# Fitting an antibody to a helical repeat surface

The surface this antibody covers is mostly helical, with a patch of hydrophobic side chains bordered by charged and polar ones. It belongs to a HEAT repeat domain-containing protein from a Clostridiaceae bacterium.

Target sequence: MFAVTVQKVEKWAQKKKINKLISKGLSSDNKEVRIAAISALGKCGDESAMHQLIGLLRDPDADIRCAVVEALGTMANPRSLEFVKQAMNNESDEKVREKAKWAVNQIREKIAKIEKE

Starting antibody Fv: VH: EVQLQESGPSLVKPSQTLSLTCSVTGDSITNKFWSWIRKFPGNKLEYMGYILNDRWTGYHPSLKSRISITRDTSKNQYYLQLNSVTTEDTATYYCASGFPDVWGAGTTVTVSS VL: DIVLTQSPATLSVTPGDSVSLSCRASQSISINLHWYQQKSHESPRLLIKYAKTLESGIPSRFSGSGSGTDFTLSINSVETEDFGMYFCQQESGASWTFGGGTKLEIK

Backbone model:
Amino acid sequence: MFAVTVQKVEKWAQKKKINKLISKGLSSDNKEVRIAAISALGKCGDESAMHQLIGLLRDPDADIRCAVVEALGTMANPRSLEFVKQAMNNESDEKVREKAKWAVNQIREKIAKIEKE
Amino acid sequence: EVQLQESGPSLVKPSQTLSLTCSVTGDSITNKFWSWIRKFPGNKLEYMGYILNDRWTGYHPSLKSRISITRDTSKNQYYLQLNSVTTEDTATYYCASGFPDVWGAGTTVTVSS
Amino acid sequence: DIVLTQSPATLSVTPGDSVSLSCRASQSISINLHWYQQKSHESPRLLIKYAKTLESGIPSRFSGSGSGTDFTLSINSVETEDFGMYFCQQESGASWTFGGGTKLEIK
């Protein structure tokens, strides 16, 4: 298997290859590749992607956690709200906590729109 | 297509530990939500808890002192362990994926002397 | 704990009738309310998520409405296959709970 690159992740995102983003992007040993895959999954809106991102909210690497909360905020799926709130409340890294707060607000705004429909 | 199958004993004595297995086919159990839910006689449903990964489980507050949900990714299985059961734990137990989307067929467990 | 109260407990109808099933929460749960159907000898099936969103593969005669504390599942022109138990479920807060159910039965 050839190494996965950020450029390859970006091509998979353009072609909406969700399974490759998960199976090859998220599992990469390369942090930049993982972050690119996380960002791509946040934009796709797929429920499988949401499950994967929620699973990474407790990743030991603060840069990964930050990318994950940003991706969940971008996706704004209502189901993720309580998990992002938990992550925010338990988060020790100040930058991650601020991004999580932003994500909570994005998800709340989506919920408010659904309520008015 | 995801399929879930519960297995375990149909009869457990009071004060013992109830242990159930959910076998999953058609998907990997890694980094997904996997749940246990039970239905009591009289058709009451209770969401017992879930596992997301080895660092993240969530349990119903009334059960958290005696419930454990674990997994074995090599077998693609996850497990329910309920300690110190009483006759009030008699129910049909379901495993389920997601929040919840796909349910197993259920397994009936009777707690009786 | 958030209590979900479903009413009526039993609803007797003739196929072709249109019906509404109520679920009321003890405190606001926003849109975090889902509806399930359980027929005899079957596992529950998700019908509606987030109060209003129809699950893929569910017939369009099912619809959901409400937010906050008062929620309704509607079935337009009940078919014989629709008889069974209906449960609401909330996923707000630290624990997730189910309502007591409504039995939809043939008159």

Every structure and outcome here is a computed prediction, with no measurement behind it. H: and L: mark the antibody's heavy and light chains, each numbered sequentially, and unprefixed residues belong to the target. Each trial is compared with the working design, the best so far.

## 1. H:W56N

What happens when a CDR-H2 tryptophan shrinks to asparagine? Predicted affinity is higher, and the mutation joins the working design. H:Trp56 lies against Leu57, Arg58 and Phe83, whereas asparagine keeps only Arg58. H:Phe33 and H:Arg55 also lose contacts, but L:Lys52 gains a hydrogen bond to the Ile114 backbone and L:Ser67 reaches Glu115. Removing bulk may let the whole antibody settle differently.

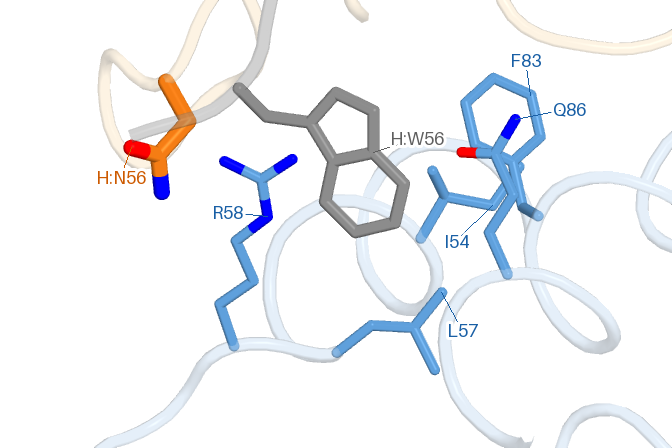
H:W56N near Leu57, Arg58 and Phe83, with the old side chain gray, the new one orange and target residues blue. Dashes in these pictures mark polar contacts in a single prediction; only those that persist from model to model count as bonds in the text.

## 2. L:W96F

How does a smaller aromatic fare in CDR-L3? Predicted affinity is about the same, so tryptophan stays. Either ring only grazes Phe83, which may explain the tolerance, although H:Phe33 regains its contact there.

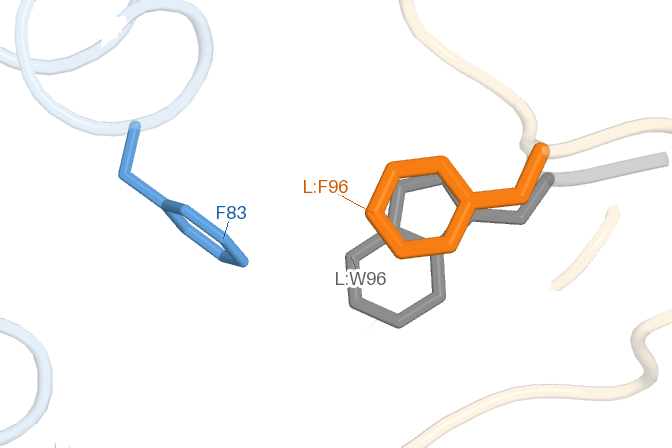
L:W96F beside Phe83.

## 3. L:S92A

Does this CDR-L3 serine need its hydroxyl? Predicted affinity is essentially unchanged, and the mutation is left behind. Serine and alanine both merely brush Glu82, so the hydroxyl seems to contribute little.

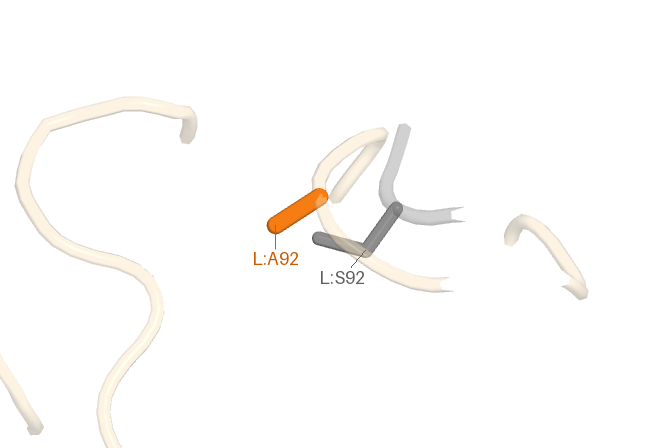
L:S92A, with the old binder laid onto the new pose and no target residue close enough to draw.

## 4. L:S30T/L:S92I

What about two branched side chains, in CDR-L1 and CDR-L3? The pair is neither a better nor a poorer predicted binder and is not kept. L:Thr30 rests on Ile111, which serine only skims, while L:Ile92 remains marginal at Glu82. L:Lys52 stops packing against Ile114, perhaps offsetting the gain.

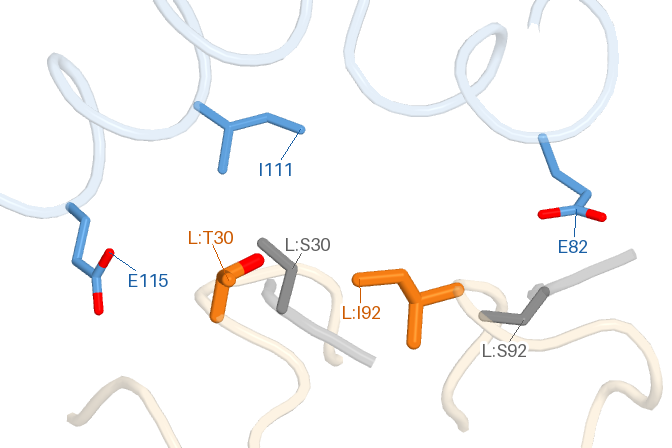
L:S30T/L:S92I with Glu82, Ile111 and Glu115.

## 5. H:L52Q

How does glutamine compare with leucine in CDR-H2? It gives a poorer predicted binder, so leucine stays. H:Leu52 sits against Ile54, but glutamine hardly reaches Ile54 or Gly55. A polar amide probably suits this hydrophobic spot less well, even though H:Phe33 recovers contact with Ile54 and Phe83.

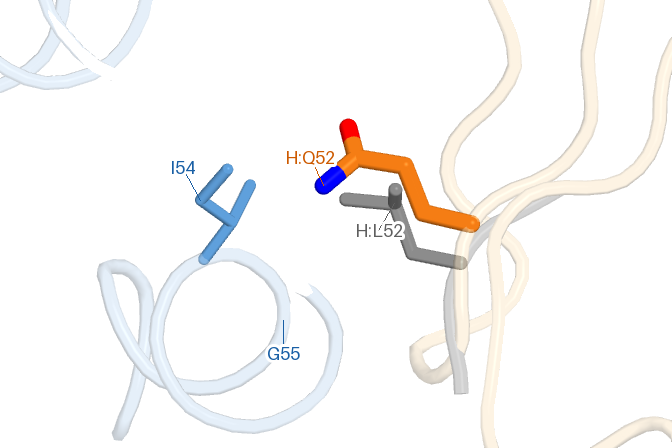
H:L52Q beside Ile54 and Gly55.

## 6. H:F99L

Is leucine interchangeable with phenylalanine in CDR-H3? Predicted affinity is far lower, and the mutation is dropped. H:Phe99 nestles against Met50, Arg79 and Phe83. With leucine, the antibody cannot be placed reliably, so its contacts are unknown. The broad, flat ring may supply something that hydrophobicity alone cannot.

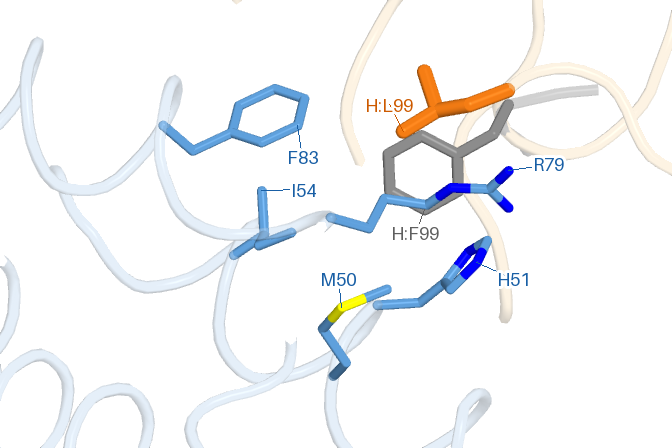
H:F99L among Met50, His51, Ile54, Arg79 and Phe83.

## 7. L:S92L

What does leucine do at this CDR-L3 position? Predicted affinity is lower, so serine remains. The faint contact with Glu82 disappears, as does the backbone hydrogen bond from H:Phe33 to His51. Since isoleucine is tolerated in trial 4, size alone is an unlikely cause, and the contacts offer no clear explanation.

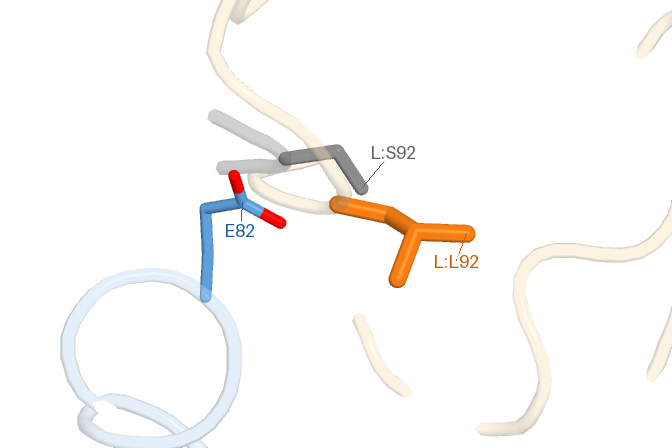
L:S92L near Glu82.

## 8. H:N31R

What comes of a long, charged side chain in CDR-H1? The result is a better predicted binder and becomes the working design. H:Asn31 only skims Ile22, Ser48, His51 and Gln52. Arginine hydrogen-bonds to Asn19 and lies along Ile22, while its backbone bonds to Gln52. Its long stalk and polar tip plausibly suit this mixed surface.

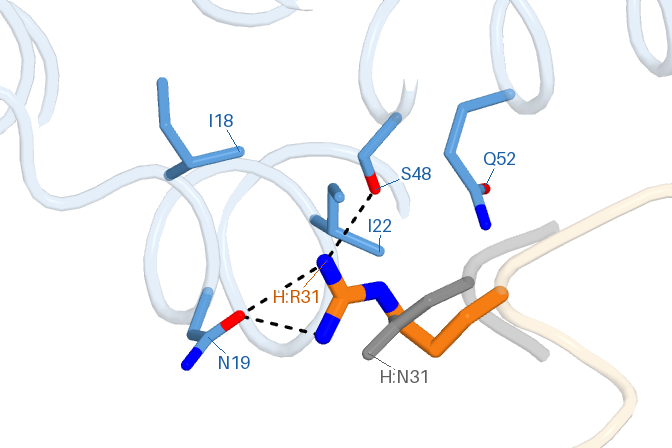
H:N31R with Asn19, Ile22, Ser48 and Gln52.

## 9. L:S30Y/L:Y50H

What if CDR-L1 gains a tyrosine while CDR-L2 loses one? This is a much poorer predicted binder, and both mutations are discarded. In the working design, L:Ser30 hydrogen-bonds to Glu115, and L:Tyr50 bonds to Glu47 and Asn77 while covering Pro78 and Arg79. The variant has no dependable pose. Losing the tyrosine's network could explain that, but so could added bulk at L:30.

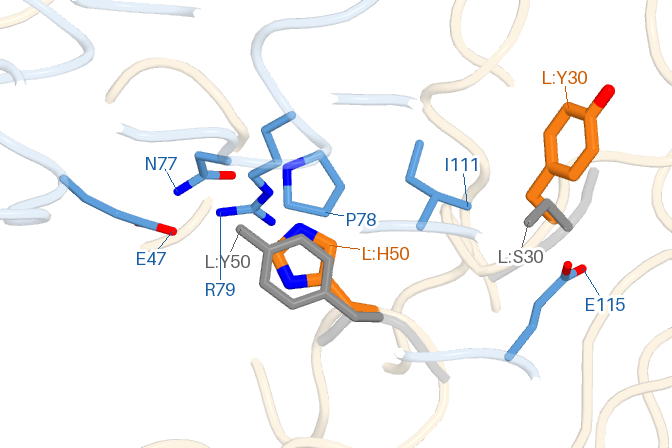
L:S30Y/L:Y50H with Glu47, Asn77, Pro78, Arg79 and Glu115.

## 10. H:T30P

How does CDR-H1 respond to proline? Predicted affinity is much lower, so threonine is retained. The H:Thr30 backbone hydrogen-bonds to Gln52, and the proline variant's placement is too uncertain to read. Proline restricts the backbone and lacks an amide hydrogen, either of which could disturb this loop.

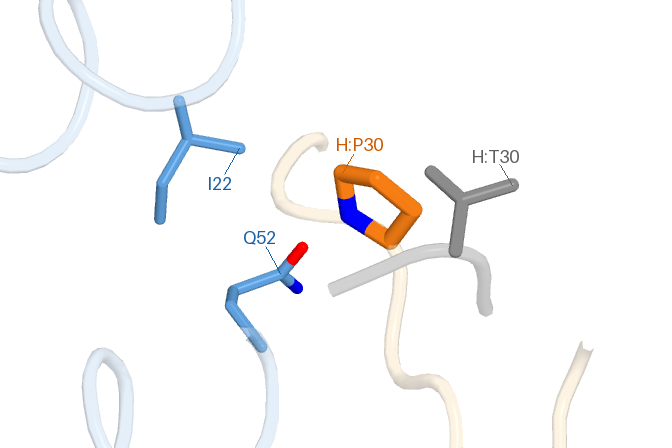
H:T30P near Ile22 and Gln52.

## 11. H:K32R

Does the choice of basic residue matter in CDR-H1? Predicted affinity holds about level, and lysine stays. Both side chains lean on His51, suggesting that either long stalk serves. Elsewhere, L:Lys52 gains contact with Glu115, while H:Arg31 loses its backbone bond to Gln52.

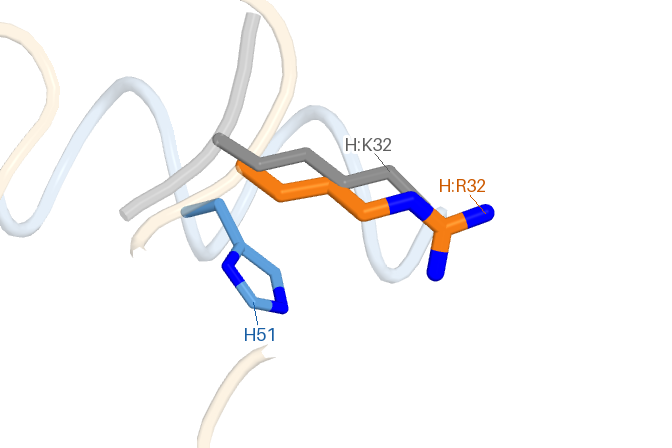
H:K32R beside His51.

## 12. H:L52Y

What happens with an aromatic ring at H:52? Predicted affinity is lower, and leucine again stays. Tyrosine extends the contact from Ile54 to His51, Gly55 and Phe83, and H:Asn53 and H:Asn56 gain hydrogen bonds to the target backbone. Yet the bonds from H:Phe33 to His51 and from H:Asn56 to Arg58 break. Taken with the glutamine result, this suggests a preference for a compact, nonpolar side chain.

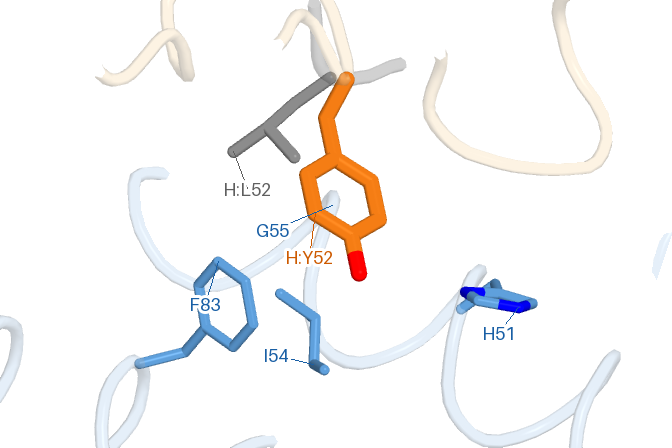
H:L52Y with His51, Ile54, Gly55 and Phe83.

## 13. L:K52N

How does a shorter, neutral residue fare in CDR-L2? It makes a poorer predicted binder and is set aside. L:Lys52 hydrogen-bonds to the backbone of Glu117, the last residue of the target sequence, while asparagine holds no lasting contact. Reach probably matters, and positive charge may also suit this acidic end.

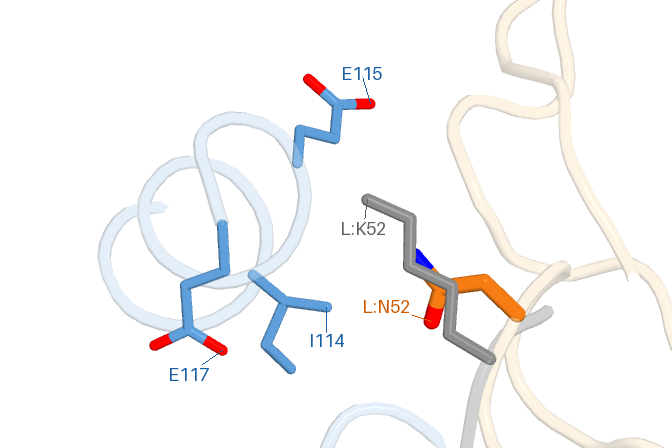
L:K52N near Ile114, Glu115 and Glu117.

## 14. L:N32L/L:G93S

What follows from leucine in CDR-L1 together with serine in CDR-L3? Predicted affinity is far higher, and both enter the working design. L:Leu32 presses against Pro78, which asparagine scarcely touches, while L:Ser93, like glycine, only brushes Glu82. H:Phe99 adds contact with Ile54, although L:Lys49 comes near the like-charged Arg79. Leucine may cover the nonpolar proline ring better, and serine may steady its loop, but neither is tested alone.

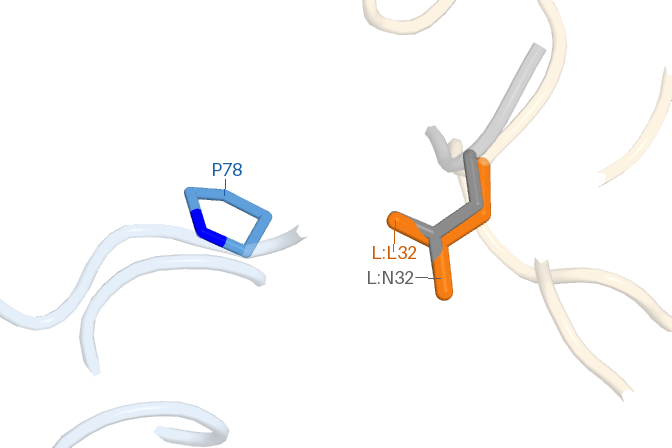
L:N32L beside Pro78.

## 15. H:F99R/L:S92A

What about arginine in CDR-H3, paired with alanine in CDR-L3? The combination is a far poorer predicted binder and is not adopted. H:Phe99 touches Met50, His51, Ile54, Arg79 and Phe83. Arginine keeps only Arg79, making a backbone hydrogen bond but bringing two positive charges together. L:Ala92, like serine, barely meets Glu82. Because L:S92A alone is neutral on an earlier design, losing the ring is the likelier cause, consistent with trial 6.

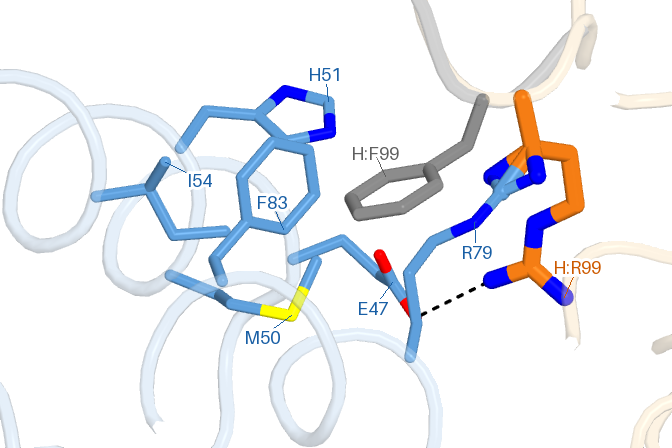
H:F99R among Met50, His51, Ile54, Arg79 and Phe83.

## What this target wants from a binder

The best design carries H:N31R/H:W56N/L:N32L/L:G93S. It is a far better predicted binder than the start, and its interface is modelled with confidence.

Final antibody Fv: VH: EVQLQESGPSLVKPSQTLSLTCSVTGDSITRKFWSWIRKFPGNKLEYMGYILNDRNTGYHPSLKSRISITRDTSKNQYYLQLNSVTTEDTATYYCASGFPDVWGAGTTVTVSS VL: DIVLTQSPATLSVTPGDSVSLSCRASQSISILLHWYQQKSHESPRLLIKYAKTLESGIPSRFSGSGSGTDFTLSINSVETEDFGMYFCQQESSASWTFGGGTKLEIK

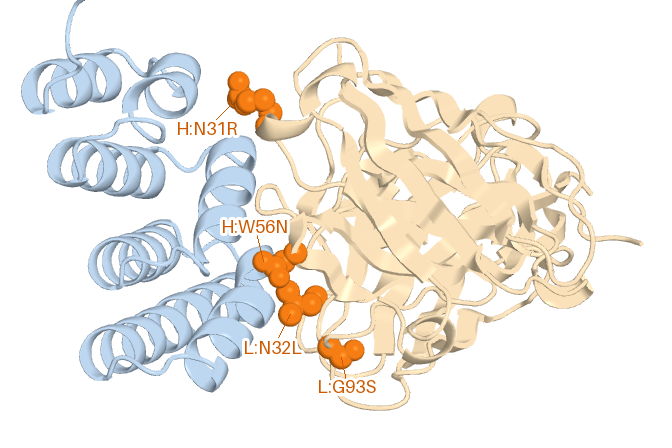
The final complex, with the target pale blue, the binder pale orange and side chains that differ from the start as orange spheres.

The predictions favor a hydrophobic center, with an aromatic ring at H:99 spanning Met50 through Ile54 on one side and Arg79 and Phe83 on the other, and leucine at H:52 against Ile54. H:Phe33, H:Tyr50 and L:Trp96 also meet Phe83. Nearby, L:Tyr50 and L:Leu32 cover Pro78, though the leucine's support comes only together with L:Ser93. H:Asp101 and L:Glu91 form salt bridges with Arg79, and L:Lys49 with Glu47, but none of these is tested by mutation.

At the rim, the predictions favor long, basic side chains at H:31, toward Asn19 and Ile22, and at L:52, toward Glu117. Beside Arg58, they prefer asparagine to tryptophan at H:56. Conservative swaps at H:32 and L:96 make little difference.

They argue against leucine or arginine at H:99, glutamine or tyrosine at H:52, proline at H:30, asparagine at L:52, leucine at L:92 and the L:S30Y/L:Y50H pair. A side chain that touches more of this target does not necessarily make a better predicted binder, so each mutation needs weighing against what it shifts elsewhere.